Student: The target is a hemerythrin domain-containing protein from a Verrucomicrobiota bacterium: MKVTDVLASQHTFLRSVFEVIERAMHETERHSDVAAYARLLEGLLRDHAEAEENLLFRPLDIMLTEKGGFSQFYSGHQELDHLLKKPQMEMSAAQARNLLHIAFRFMRSHFESEELMVIPLAEEMFQLESLETLGQAWMRRHTHPAALQSVAAIVADSRVAVAGR

The starting design is a 77-residue minibinder: MFEEEFKKFLKEFGLLDENGNFNEEAFEYWLNQFYELVEQMKKIPIDPSPDAKKSFKEVLKKILKIFLKILLHVLQK

Here is the predicted structure of the unmutated complex.
Amino acid sequence: MKVTDVLASQHTFLRSVFEVIERAMHETERHSDVAAYARLLEGLLRDHAEAEENLLFRPLDIMLTEKGGFSQFYSGHQELDHLLKKPQMEMSAAQARNLLHIAFRFMRSHFESEELMVIPLAEEMFQLESLETLGQAWMRRHTHPAALQSVAAIVADSRVAVAGR
Amino acid sequence: MFEEEFKKFLKEFGLLDENGNFNEEAFEYWLNQFYELVEQMKKIPIDPSPDAKKSFKEVLKKILKIFLKILLHVLQK
Repeated sequence: MKVTDVLASQHTFLRSVFEVIERAMHETERHSDVAAYARLLEGLLRDHAEAEENLLFRPLDIMLTEKGGFSQFYSGHQELDHLLKKPQMEMSAAQARNLLHIAFRFMRSHFESEELMVIPLAEEMFQLESLETLGQAWMRRHTHPAALQSVAAIVADSRVAVAGR
Repeated sequence: MFEEEFKKFLKEFGLLDENGNFNEEAFEYWLNQFYELVEQMKKIPIDPSPDAKKSFKEVLKKILKIFLKILLHVLQK
């Protein structure tokens, strides 16, 4: 499974979670319930963002030798973390729901930008075998430090292949 | 005979490759993702309204239907 396919599948999964939580948060008048939904999303999105940064943004940034080429996507992850922390602070349930709606709109827009800009670039810059090895690293990233070493080797080999064109 | 919607779902989650072969590594990944989601949802300290309970139940039903479809496909192997 290519890393780009893992990313797209993760976005489909997370969009389904967004729809369910967005509906559920309107069925309660307790801030603690809305805050618990925001905390659940924070954990899910942090895990997803770390994988994107380590297995897509960083390898592409190194590959292209253009530091800061993905700054908007890193900044998007920082903004998302901020948007998900706010509704967990003391406020009314209505205020927390409004903040969480803003977070959902941002997350959907951010996912769309990654799908339109990052996926095609990764497909262009990496060989199929490299995309598949990065995908395996994503699927295993909580279990092996050795998977992170494999990412460094893939980037080095891919830069050599691109340079030899 | 699998429905076209089920095959589309399998390909979308990387469970079938371009040759129609089942991807066991992708299956284990999504099984673990589902397990983690369910465990995290159990930790939410919510005494939910009846409508909120219904919404959680619908999420779990959707996820359970997905796993049952995948499991039946693997067991036909």

Where does it sit?

Tutor: Every structure and outcome here is computed, not measured. The binder lies across a mostly helical surface. Its first helix meets target Ser9, Thr12 and Phe13. On its second, Glu25 forms a salt bridge with target Arg140, Tyr29 hydrogen-bonds to target Gln10 and Trp138, and Trp30 rests on target Ser9, Gln10 and Phe13. The following loop and third helix cover target Val20, Ala36, Tyr37 and Leu40.

Student: Do Phe13→Ser, Glu25→Asp, Trp30→Phe and Ala52→Gln make this a better binder?

Tutor: No, predicted binding is about the same, so the starting design remains the current lead. Binder positions 13 and 30 lose their packing, and the shorter Asp25 gives up the salt bridge to target Arg140. Meanwhile Gln52, on helix 3, gains hydrogen bonds to target Asp33 and the backbone of Ser32. Gains may offset losses, but the pose also shifts, which obscures each mutation's effect.

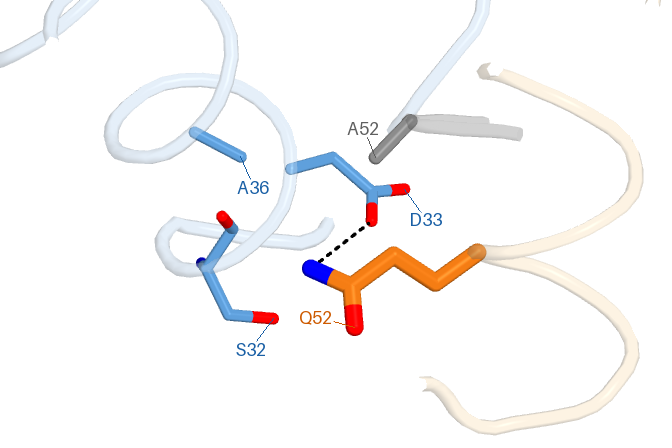
Ala52→Gln beside target Ser32, Asp33 and Ala36, with the old side chain gray, the new one orange and target residues blue. These views use one predicted model apiece and draw its polar contacts as dashes; the description keeps to bonds found in a majority of the models.

Student: How would you rate Glu12→Ile with Leu37→Arg?

Tutor: Very harmful, most likely, according to the prediction. In the current lead, Glu12 hydrogen-bonds to target Ser9 and Thr12, and Leu37 on helix 2 lies against target Leu44. The mutant cannot be placed reliably. Pushing a charge against a leucine could be costly, but so could removing the polar side chain at 12.

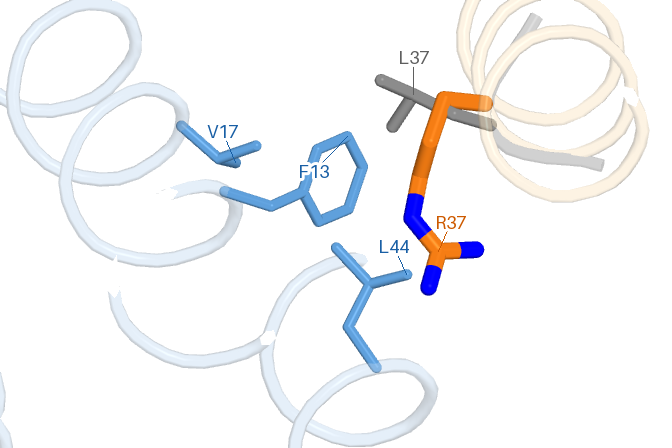
Leu37→Arg, overlaid on the earlier pose, with target Phe13, Val17 and Leu44.

Student: Should Phe56→Lys go into the affinity-maturation round?

Tutor: It's optional; predicted binding seems unaffected, and the current lead keeps Phe56. That ring, on helix 3, leans on target Tyr37, which lysine only grazes. This contact apparently matters little in the starting design.

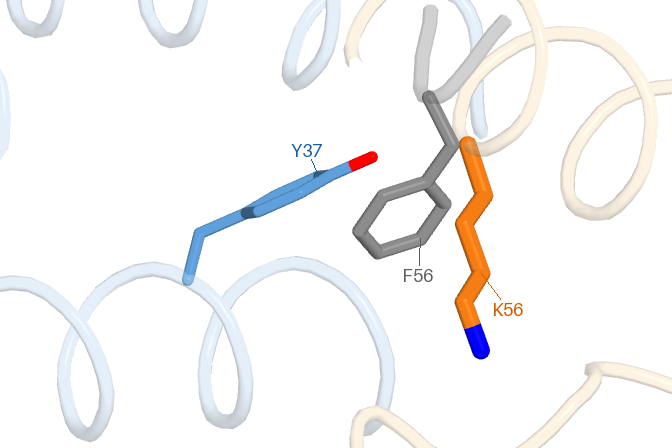
Phe56→Lys beside target Tyr37.

Student: Before I put Leu31→Ile and Lys57→Val on the order sheet, do they hurt binding?

Tutor: No, they are predicted to help, and this mutant becomes the current lead. Leu31 on helix 2 has no lasting contact, whereas Ile31 nestles against target Ala147, Leu148 and Val151. Nearby, binder Asn32 engages target His142 and His144, and binder Tyr35 also meets His144, though binder Gln33 loses its hydrogen bond to target Gln10. Position 57 stays off the target, so the new nonpolar patch is a plausible cause, but neither mutation appears alone.

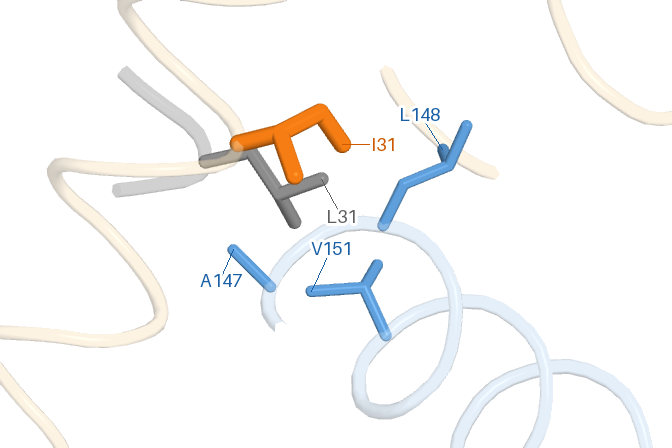
Leu31→Ile with target Ala147, Leu148 and Val151.

Student: Is Ile31→Val something I'd regret ordering?

Tutor: Not really; modelled binding is essentially unchanged, and Ile31 stays. Valine is also branched and nonpolar, and it reaches the same target residues, so isoleucine's extra carbon looks dispensable.

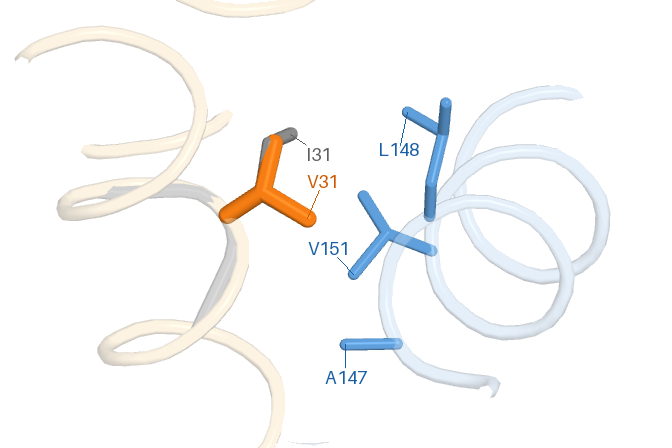
Ile31→Val with target Ala147, Leu148 and Val151.

Student: Do Lys43→Asp, Ile44→Trp, Phe67→Tyr and Leu72→Trp make a better binder?

Tutor: No, a far worse one in the prediction, with no dependable pose. In the current lead, Ile44 in the loop fits against target Ala36 and Leu40, and Phe67 on helix 3 touches target Phe13. Binder Lys43 and Leu72 have no regular partners on the target. Tryptophan may be too bulky at 44, though the other mutations could share the blame.

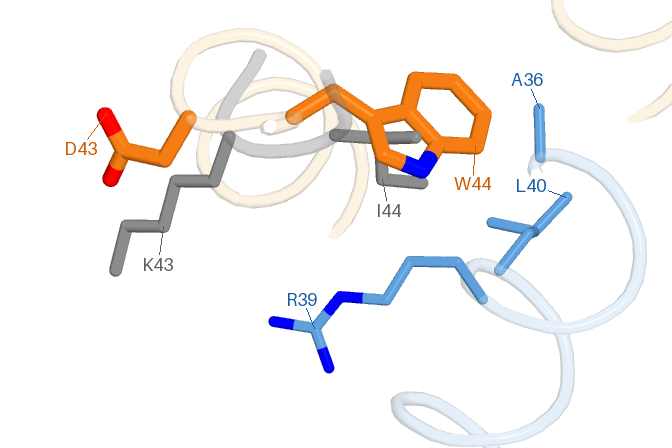
Ile44→Trp and Lys43→Asp with target Ala36, Arg39 and Leu40.

Student: Rate Trp30→Glu with Pro45→Gly.

Tutor: Most likely very harmful to binding, as computed. Trp30 covers target Ser9 and Phe13, and Pro45 in the loop touches target Arg39; the mutant has no trustworthy placement. Glutamate may be hard to bury beside an aromatic ring, and glycine may loosen a loop that proline stiffens. Either could account for it.

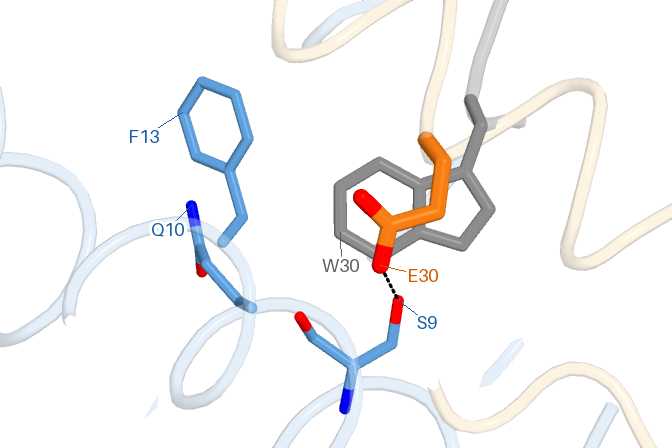
Trp30→Glu with target Ser9, Gln10 and Phe13.

Student: Should Tyr35→Glu go into the maturation round?

Tutor: Yes; it seems to boost predicted binding, and it joins the current lead. Tyr35 on helix 2 lies against target His144, Ala147 and Ser150, while glutamate holds on to nothing. Binder Ile31 loses some packing too, but binder Ile44 gains target Arg39 and binder Val59 gains target Ile21. The binder may settle better at that end, though the contacts don't clearly explain the gain.

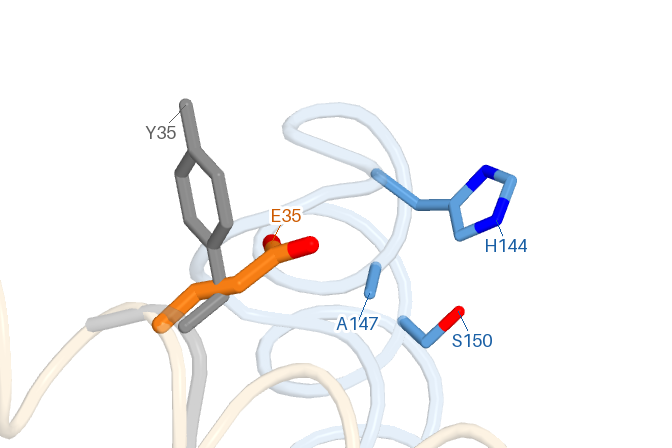
Tyr35→Glu with target His144, Ala147 and Ser150.

Student: Before I order Ile63→Leu with Lys65→Asp, does the pair hurt binding?

Tutor: No, it is expected to help, and both carry forward. On helix 3, position 63 touches target Phe13 with either side chain, and position 65 has no stable contact either way. The differences lie elsewhere: binder Glu58 forms a salt bridge with target Arg23, binder Lys62 moves from target Phe13 to Val20, and binder Tyr29 regains a hydrogen bond to target Trp138. That suggests a subtle reseating, which either mutation might cause.

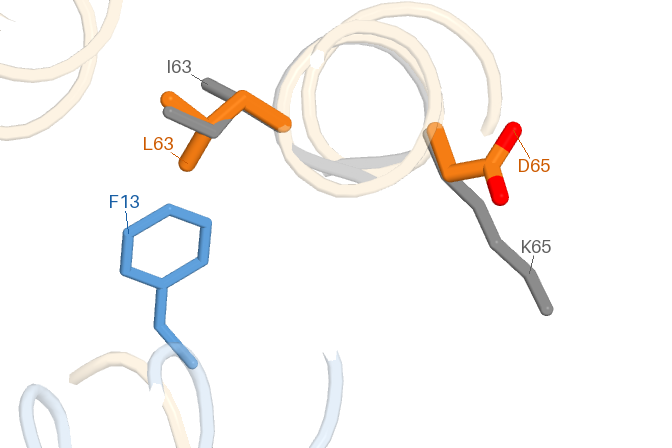
Ile63→Leu and Lys65→Asp with target Phe13.

Student: Would I regret ordering Glu25→Ile?

Tutor: Probably; predicted binding gets far worse. Isoleucine still touches target Met139 but cannot pair with Arg140, and binder Gln40 and Ile44 lose packing further along. The earlier Asp25 mutant also lacks the salt bridge yet holds level, albeit with other mutations and a shifted pose. So an acidic side chain near that arginine may matter more than the exact bridge.

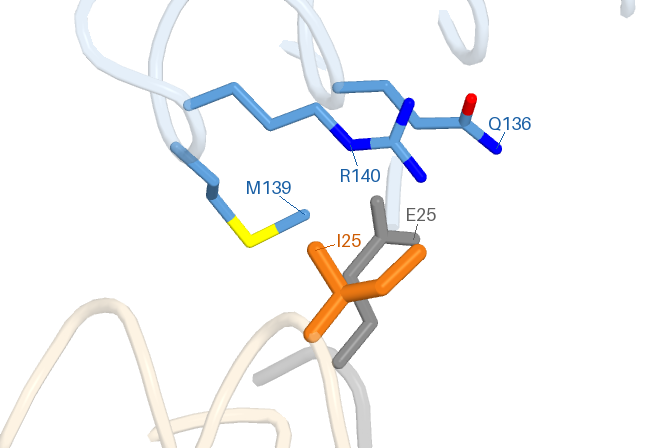
Glu25→Ile with target Gln136, Met139 and Arg140.

Student: Do Ile44→Ala and Ala52→Val improve the binder?

Tutor: No, the mutant is predicted to be much worse. Ile44 spans target Ala36, Arg39 and Leu40, and alanine keeps none of that. Position 52 trades target Asp33 and Tyr37 for Ala24, while binder Gln40 comes away from target Gly43 and Leu44. Lost packing at 44 is a reasonable suspect, but it is not isolated here.

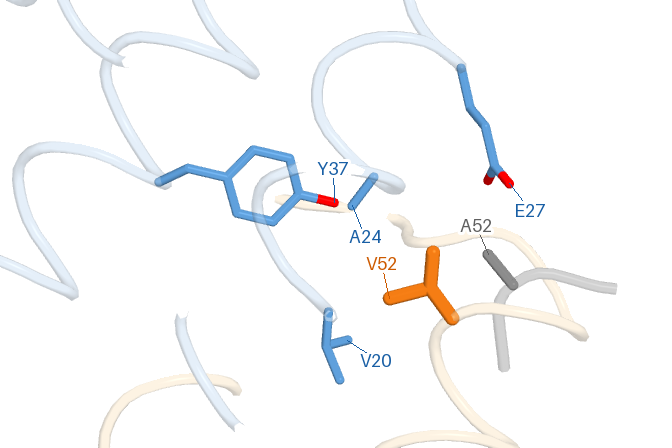
Ala52→Val with target Val20, Ala24, Glu27 and Tyr37.

Student: How do you rate Glu36→Gln with Gln40→Trp?

Tutor: Neutral, most likely, going by the prediction, so the current lead stands. Both sit on helix 2. Gln36 removes a negative charge near target Asp47 and adds a hydrogen bond to target His142. Gln40 touches target Gly43 and Leu44, whereas Trp40 covers target Arg39, Leu40 and Gly43 and hydrogen-bonds to the Leu40 backbone. Binder Ile44 loses target Ala36, which may offset these attractive gains.

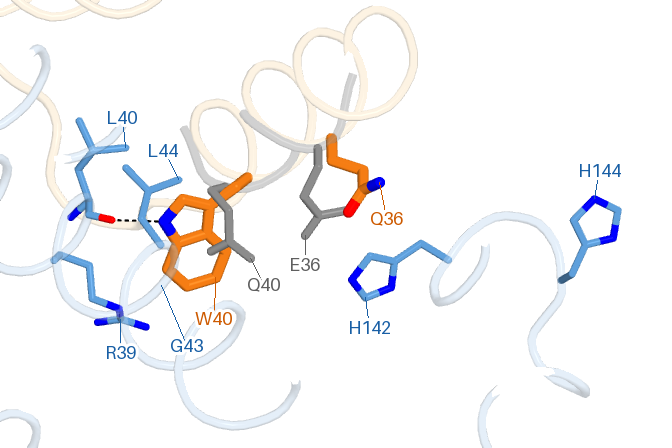
Gln40→Trp and Glu36→Gln with target Arg39, Leu40, Gly43, Leu44, His142 and His144.

Student: Does Tyr29→Phe belong in the maturation round?

Tutor: No; it seems to undermine predicted binding severely. The ring still sits against target Val6, Trp138 and Met139, but without the hydroxyl, the hydrogen bonds to target Gln10 and Trp138 disappear. As that is the only chemical change, this site appears to need a polar group along with the ring.

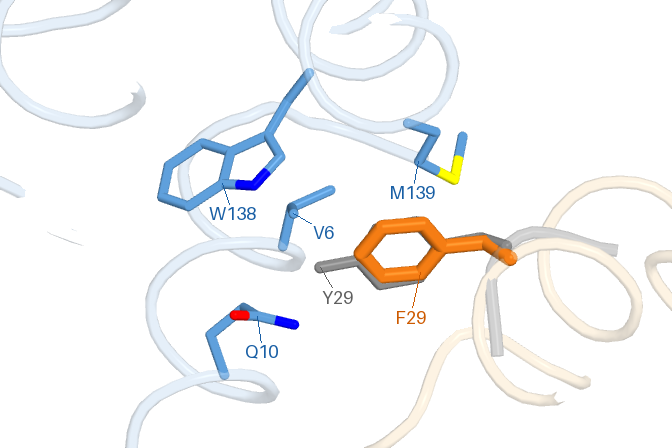
Tyr29→Phe with target Val6, Gln10, Trp138 and Met139.

Student: Before I order Phe22→Leu, Tyr29→Arg, Gln40→Lys and Glu58→Arg together, do they hurt?

Tutor: Yes, predicted binding suffers badly, and no convincing pose emerges. The mutant gives up Tyr29's ring and hydroxyl, puts a charge where Gln40 meets target Gly43 and Leu44, and turns Glu58, the partner of target Arg23, positive. Binder Phe22, in a loop, has no consistent contact to lose. Any of these mutations might contribute.

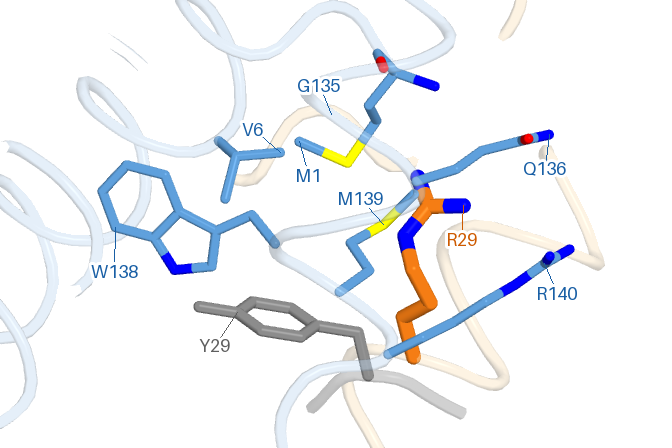
Tyr29→Arg, overlaid on the earlier pose, with target residues including Val6, Trp138, Met139 and Arg140.

Student: Is Phe22→Tyr alone something I'd regret?

Tutor: Probably; computed binding is far worse. Neither ring keeps in touch with the target. Elsewhere, binder Ser55 loses its hydrogen bond to target Tyr37, and binder Lys62 leaves target Val20. The added hydroxyl might disturb the binder's own structure, but the local contacts offer no explanation.

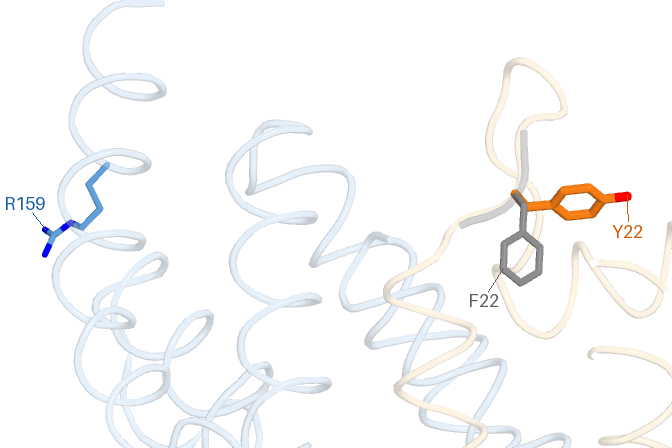
Phe22→Tyr with target Arg159.

Student: Do Gly14→Lys, Trp30→Gln, Ala52→Val and Leu64→Tyr make a better binder?

Tutor: Yes, they are predicted to, and this mutant becomes the current lead. Gly14, in a loop, only brushes target Met1, while Lys14 lies along target Asp5, Ala8 and Ser9 and forms a salt bridge with Asp5. Gln30 replaces tryptophan's packing with hydrogen bonds to target Ser9 and Gln10. Val52 keeps target Asp33 and Tyr37 and adds Ala36, and position 64 stays off the interface. Binder Tyr29 loses its hydrogen bond to target Gln10 but retains the one to Trp138. No single mutation earns the credit, though Val52's presence here strengthens the suspicion against Ile44→Ala earlier.

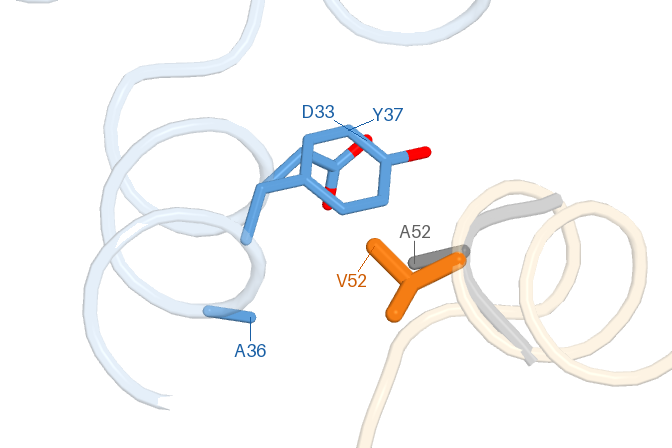
Ala52→Val with target Asp33, Ala36 and Tyr37.

Student: Which design comes out best overall?

Tutor: That mutant, which has a confidently modelled interface and is predicted to bind far better than the start. It carries Gly14→Lys, Trp30→Gln, Leu31→Ile, Tyr35→Glu, Ala52→Val, Lys57→Val, Ile63→Leu, Leu64→Tyr and Lys65→Asp.

Its sequence is: MFEEEFKKFLKEFKLLDENGNFNEEAFEYQINQFEELVEQMKKIPIDPSPDVKKSFVEVLKKLYDIFLKILLHVLQK

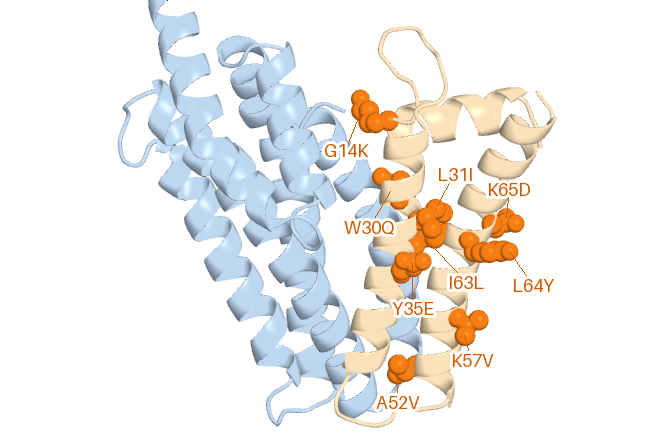
The whole final complex, with the target pale blue, the binder pale orange and side chains that differ from the start as orange spheres.

Student: So what does this target want from a binder?

Tutor: The predictions most clearly favor tyrosine at binder position 29, with its ring against target Val6 and Met139 and a hydrogen bond to Trp138, and an acid at 25, near target Arg140. They also favor keeping binder Phe22, for reasons the contacts don't reveal.

With less certainty, because the mutations come in groups, they favor medium-sized nonpolar side chains at 37 and 44, against target Leu44, Leu40 and Ala36, and a small one at 52. They lean toward complementary charges, with binder Lys14 facing target Asp5 and binder Glu58 facing target Arg23. Position 30 accepts an aromatic ring or a neutral hydrogen-bonding side chain.

They argue against removing the hydroxyl at 29, adding one at 22, or replacing the acid at 25 with a nonpolar residue. More tentatively, they disfavor a charge at 30 or 37, and anything much larger or smaller than isoleucine at 44.